# Designing against the helix and strand edge of a FeoA protein

The surface we want to cover, on a FeoA family protein from Sporomusaceae, is a helix beside an exposed strand edge, with a methionine and a phenylalanine offering nonpolar footing.

Here is the target: MNKPLSQLVPGQAGKVSKITGNSAIQRRMVNMGLAVGTKVEVQKYAPLGDPIEIKLKGFNLSLRKAEAALIVADIAADTDNRRAG

And here is our starting minibinder, 63 residues long: SEDEEIERRYEIILRPSEEENGIVVEIFDEKGEVIIRMVFAPSKSEREIRRTVYSILRRMLRQ

The predicted pose of the binder on its target:
Amino acid sequence: MNKPLSQLVPGQAGKVSKITGNSAIQRRMVNMGLAVGTKVEVQKYAPLGDPIEIKLKGFNLSLRKAEAALIVADIAADTDNRRAG
Amino acid sequence: SEDEEIERRYEIILRPSEEENGIVVEIFDEKGEVIIRMVFAPSKSEREIRRTVYSILRRMLRQ
Repeated sequence: MNKPLSQLVPGQAGKVSKITGNSAIQRRMVNMGLAVGTKVEVQKYAPLGDPIEIKLKGFNLSLRKAEAALIVADIAADTDNRRAG
Repeated sequence: SEDEEIERRYEIILRPSEEENGIVVEIFDEKGEVIIRMVFAPSKSEREIRRTVYSILRRMLRQ
């Protein structure tokens, strides 16, 4: 199942399957470590729902909600996602 | 060098944060705008953190 990161709830994880948007946005995301195949997990939303903090290998990254909407992830089984709790 | 150019173009602030349970890194451009915000585990050394940060910024410079 593929969903934009902005539609995941805290604790959900997946692998980046597609980065949409223009080439500048795609390059920025790849430079930050969000290449296709990268494991990501949504950690939390700021109180207003923006920005969104995601966990990568080695650090958490803050993304604007609009940026997260452009990153599509293939969602792993729910049991793996629930371990974050 | 790329690292000298990074230090000239960007300001990198590392600070421990109890709220984030980790080490917050904010990177500012020449205009003082935050362009990247990361949180590293509290167990990460400054050396490991700087290595990751400079790797990202070098890729951005090659644009």

The binder's third strand pairs with the target's, its Arg37 and Val39 making backbone hydrogen bonds to target Ser62 and Asn60. Its second helix meets target Asn31 and Phe59.

Nothing here is measured in a lab: structures and outcomes alike are computed predictions. Each trial modifies the best design so far, the incumbent, and is judged against it.

## The strand beside target Met32

Trial 1 makes Ile36→Glu and Arg59→Gln. The isoleucine rests on target Met32, and the arginine hydrogen-bonds to the backbone of target Asn31. These changes weaken predicted binding. Glu36 keeps the contact and gains a salt bridge to target Arg28, and packing increases nearby, but Gln59 loses the hydrogen bond. That loss, or a charge beside methionine, may outweigh the gains.

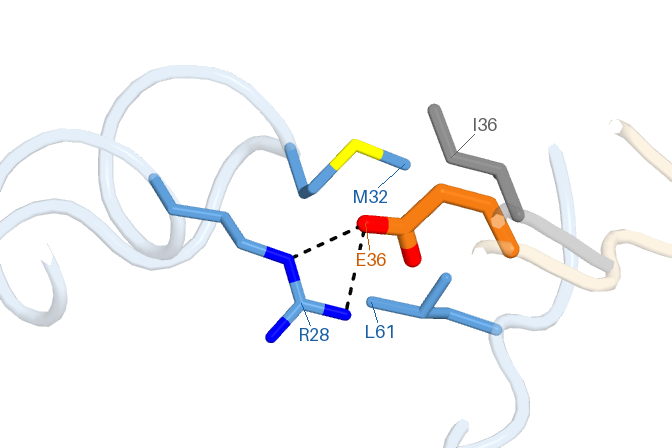
Ile36→Glu, with the old side chain gray, the new one orange, and target Arg28, Met32 and Leu61 blue. Here and below, any dashes link polar atoms that lie close in one sampled model; the text follows the consensus of the predictions, so the two can differ.

Trial 2 alters the same contacts with Ile36→His and Arg59→Phe. The prediction is a large setback. No reliable pose emerges, so we have no contacts to explain it.

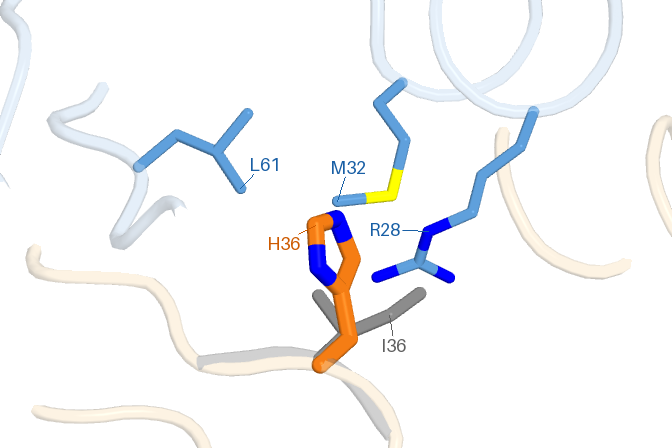
Ile36→His, laid onto the incumbent's pose, near target Arg28, Met32 and Leu61.

Trial 3 pairs Ile36→Val, over target Met32, with Gln63→Trp, at the binder's tip against target Arg27. This sequence is predicted to bind more loosely. Valine still reaches the methionine, while tryptophan only grazes target Arg27 and Asn31. Packing may be poorer at either position.

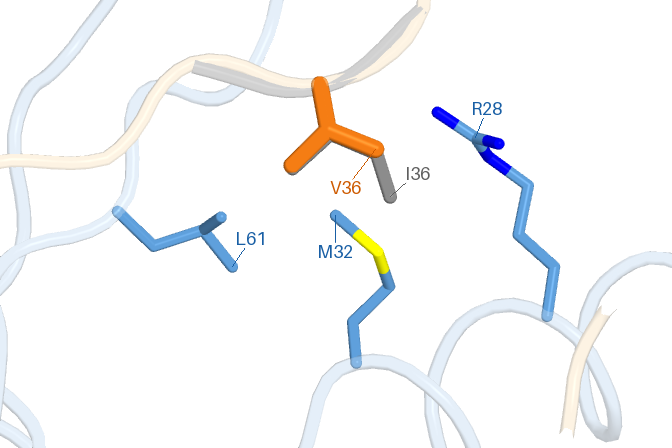
Ile36→Val beside target Arg28, Met32 and Leu61.

## Around target Ser62 and Asn31

Trial 4 combines Glu33→Asp, in a loop without lasting target contact, and Arg37→Gln, opposite target Ser62. The pair reduces modelled affinity. Glutamine preserves the backbone pairing and packing, and binder Ile56 gains contact with target Phe59, so the contacts leave this unexplained.

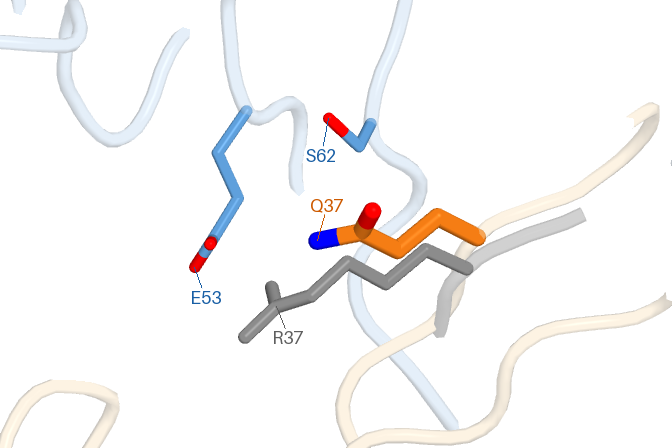
Arg37→Gln beside target Glu53 and Ser62.

Trial 5 makes Ser43→Lys, at a loop position with no regular partner, and Met60→Phe, where the binder's helix leans on target Asn31. Together they strengthen predicted binding, and both enter the incumbent. Lys43 stays unengaged, but Phe60 covers target Asn31 and Met32, while binder Ile56 settles against target Phe59. The broad ring plausibly fills this space better, though the lysine could contribute.

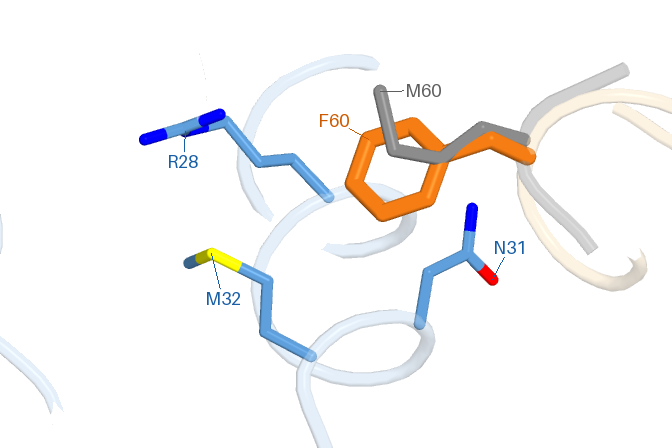
Met60→Phe beside target Arg28, Asn31 and Met32.

Trial 6 tries Arg37→Lys and Phe60→Met. In the incumbent, the arginine has an additional hydrogen bond to target Ser62, and the ring spans target Asn31 and Met32. The computed verdict is a setback. The additional bond and the Met32 contact both disappear, and either loss could be responsible.

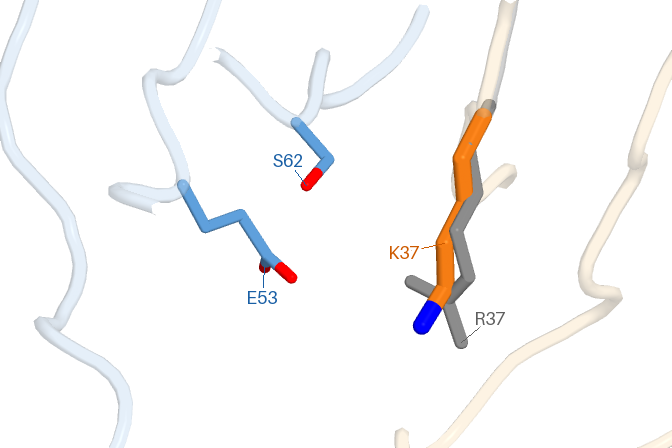
Arg37→Lys beside target Glu53 and Ser62.

Trial 7 brings Ile35→Leu and Lys44→Leu. The isoleucine's backbone hydrogen-bonds to target Arg28, and the binder's loop lysine just brushes target Gly58. This sequence is expected to bind more tightly, and becomes the incumbent. Both leucines keep the old contacts, so we see no clear reason for the gain and cannot credit either alone.

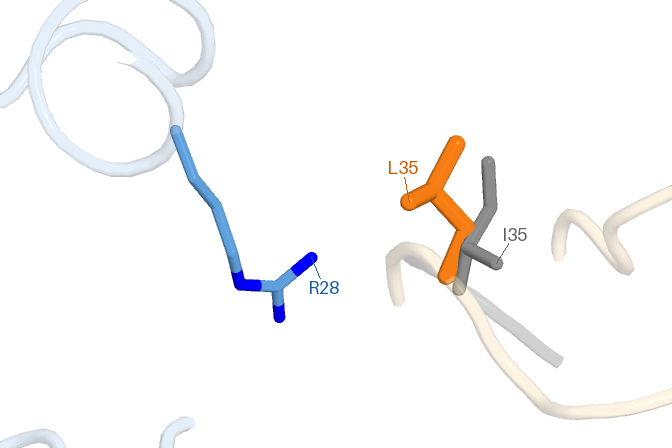
Ile35→Leu beside target Arg28.

Trial 8 makes Arg59→Trp and Phe60→Tyr in the binder's helix. The arginine hydrogen-bonds to target Asn31, and the phenylalanine lies across that residue and Met32. Modelled affinity falls sharply, and the binder cannot be placed with confidence. Perhaps the larger rings crowd the target helix, or the arginine's bond is missed.

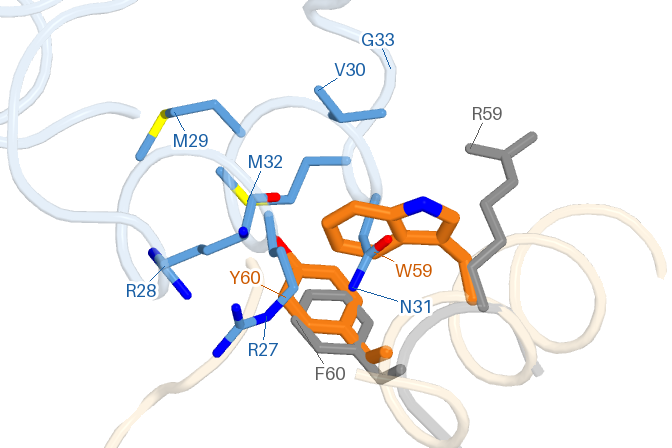
Arg59→Trp and Phe60→Tyr, laid onto the incumbent's pose, along target Arg27 through Gly33.

## Target Phe59 and the charged rim

Trial 9 combines Met38→Gln with Gln63→Thr. The methionine extends from the binder's strand onto target Phe59, while the terminal glutamine touches target Arg27 and now hydrogen-bonds to target Asn31. These changes greatly weaken predicted binding. The pose is uncertain, but a polar amide may suit the aromatic patch poorly, and threonine has less reach than glutamine.

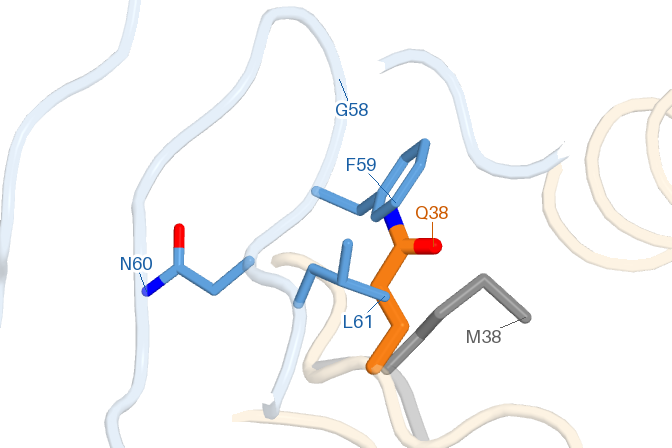
Met38→Gln, laid onto the incumbent's pose, near target Gly58, Phe59, Asn60 and Leu61.

Trial 10 visits the loops with Glu20→Asp and Ser45→Thr. The glutamate forms a salt bridge with target Lys44, close to the target's negative Glu53; the serine has no steady partner. We get a predicted setback. Aspartate keeps both the bridge and the like-charged neighbour, threonine stays free, and binder Glu19 also bridges to that lysine. These contacts do not account for the decline.

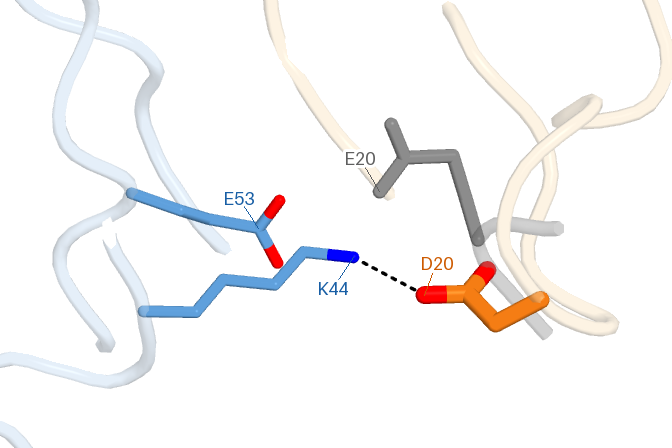
Glu20→Asp beside target Lys44 and Glu53.

Trial 11 makes Met38→Arg and Phe40→His, replacing strand residues that both press against target Phe59. This sequence is predicted to bind far more loosely. No dependable complex forms in the prediction, possibly because charged and polar groups spoil the ring's nonpolar surroundings.

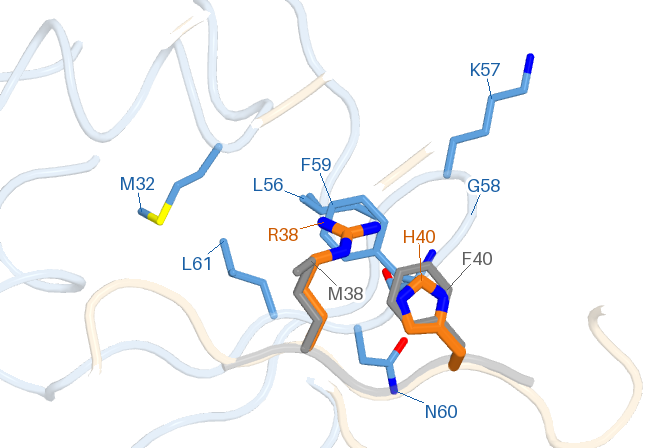
Met38→Arg and Phe40→His, laid onto the incumbent's pose, near target Met32, Phe59 and Leu61.

## Along the target helix

Trial 12 introduces Arg59→Glu and Gln63→Ser. Both old side chains hydrogen-bond to target Asn31, and the glutamine also meets target Arg27. The pair strongly reduces computed affinity, leaving the pose in doubt. One likely factor is that charged glutamate, unlike arginine, cannot donate a hydrogen bond to a backbone carbonyl.

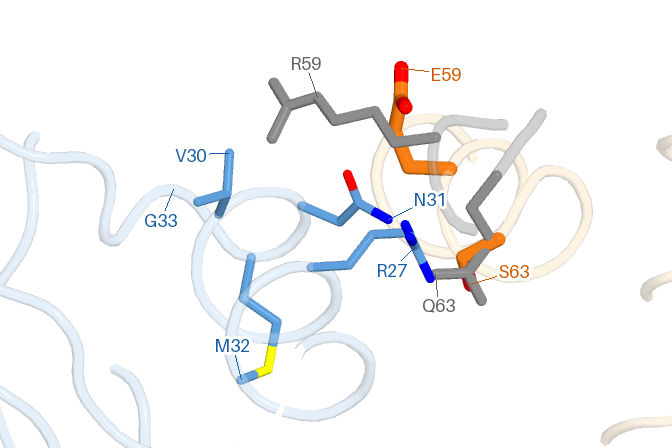
Arg59→Glu and Gln63→Ser with target Arg27, Val30, Asn31, Met32 and Gly33.

Trial 13 takes Leu35→Asn, where the backbone bonds to target Arg28, with Phe60→Met, over target Asn31 and Met32. Predicted binding is much weaker. The backbone bond survives, but position 60 lets go of Met32, and binder Arg37 loses its additional bond to target Ser62. Asparagine, a poor strand former, may also unsettle the sheet.

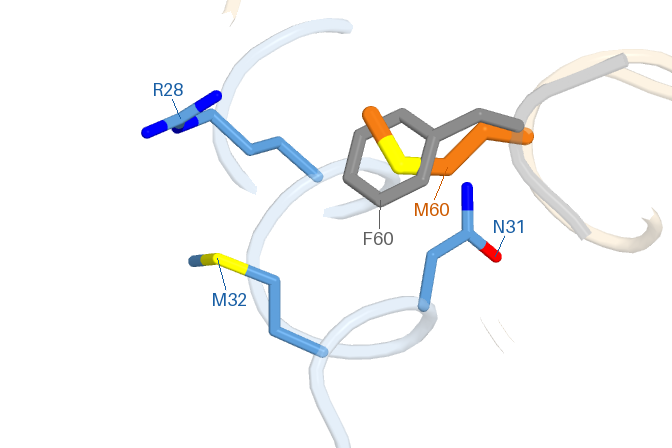
Phe60→Met beside target Arg28, Asn31 and Met32.

Trial 14 pairs Glu19→Ile with Arg59→Gln. The loop glutamate only skims target Lys44, whereas the arginine bonds to the backbone of target Asn31. The modelled result is a major setback. Isoleucine remains peripheral, and glutamine again packs without the hydrogen bond. That echo of trial 1 suggests the bond matters, though removing a negative charge near the lysine could also cost something.

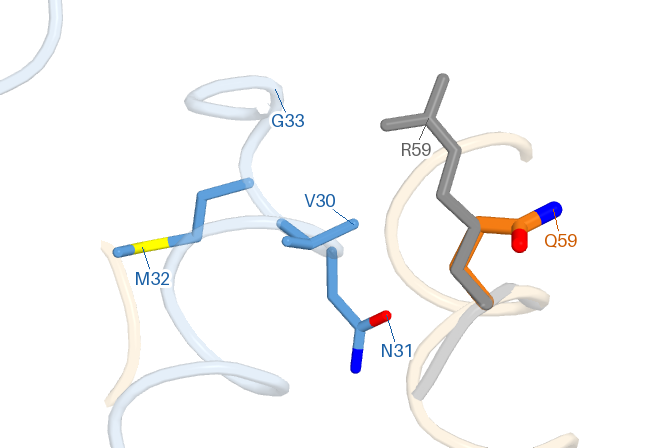
Arg59→Gln beside target Val30, Asn31, Met32 and Gly33.

Trial 15 restores two starting residues through Leu35→Ile and Phe60→Met. The leucine's backbone holds target Arg28, and the ring covers target Asn31 and Met32. This sequence is expected to bind much more loosely. The backbone bond persists, and the Met32 contact vanishes again. Binder Lys43 and Leu44 are still present, so those loop changes seem insufficient to supply the incumbent's advantage.

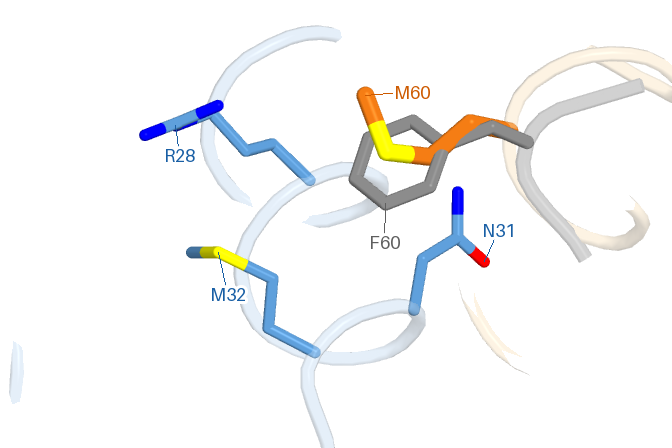
Phe60→Met with target Arg28, Asn31 and Met32.

## Across the target's strand and helix

Trial 16 makes Arg37→Lys and Arg59→Thr, replacing arginines bonded to target Ser62 and Asn31, respectively. The combination lowers predicted affinity. Threonine retains both packing and the bond to the target backbone; lysine keeps the strand pairing but drops the additional Ser62 bond. That loss is a plausible cause, although neither change is tested alone.

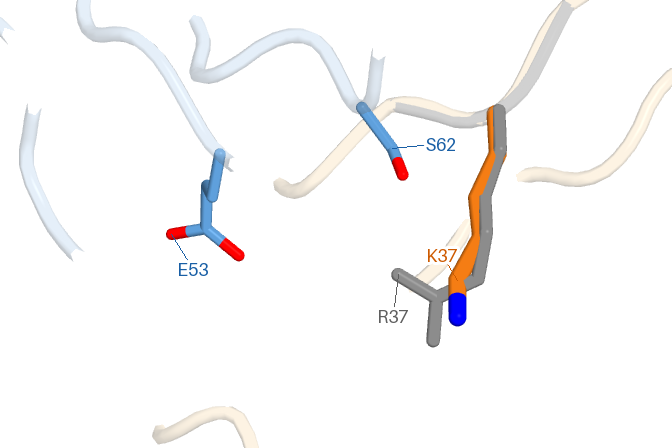
Arg37→Lys with target Glu53 and Ser62.

Trial 17 tries Met38→Trp, against target Phe59, and Phe60→Tyr, against target Asn31 and Met32. These changes severely weaken computed binding. Without a trustworthy pose, we can only suspect that the indole is too bulky, or that tyrosine's hydroxyl finds no partner.

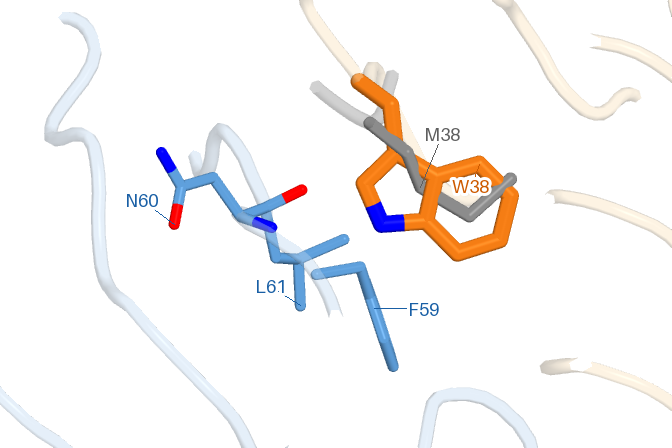
Met38→Trp, laid onto the incumbent's pose, near target Phe59, Asn60 and Leu61.

Trial 18 makes Thr52→Trp and Gln63→Trp. The helical threonine sits against target Phe59, and the glutamine engages target Arg27 and Asn31. This sequence is predicted to bind far less tightly. Its placement is unresolved; perhaps one or both sites cannot accommodate so large a ring.

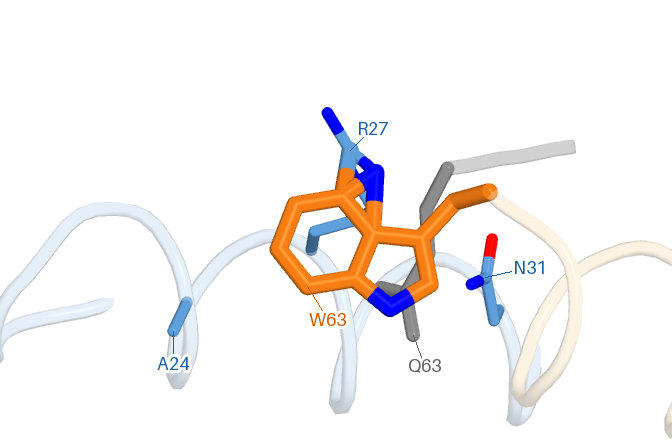
Gln63→Trp, laid onto the incumbent's pose, near target Ala24, Arg27 and Asn31.

## The whole interface

The best design is the incumbent from trial 7, carrying Ile35→Leu, Ser43→Lys, Lys44→Leu and Met60→Phe. It is predicted to bind far better than the start, with a confidently modelled interface.

Here is its sequence: SEDEEIERRYEIILRPSEEENGIVVEIFDEKGEVLIRMVFAPKLSEREIRRTVYSILRRFLRQ

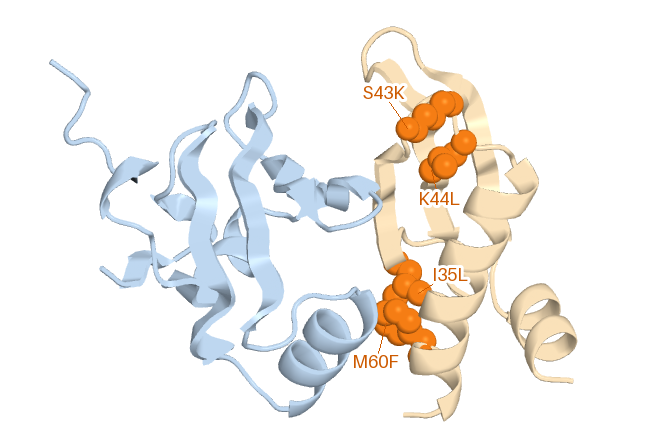
The final complex, with the target pale blue, the binder pale orange, and side chains that differ from the start as orange spheres.

So what does this target want? Changes always come in pairs here, so preferences at single positions are inferences.

The predictions favor a binder strand paired through positions 37 and 39 with target Ser62 and Asn60. They prefer arginine at 37, which can add a bond to that serine, and leucine at 35, whose backbone meets target Arg28. Around target Phe59, they favor the largely nonpolar cluster of binder Met38, Phe40, Thr52 and Ile56.

Over target Met32, they favor binder Ile36 and Phe60. Target Asn31 appears to suit hydrogen-bonding side chains with reach, here binder Arg59 and Gln63, while binder Glu20 supplies an acid for target Lys44.

The predictions argue against putting polar groups or tryptophan in the nonpolar cluster, tyrosine at binder position 60, aromatics at 59 or 63, or an acid at 59. They also caution against trusting a new salt bridge, since a design can gain one and still lose predicted affinity.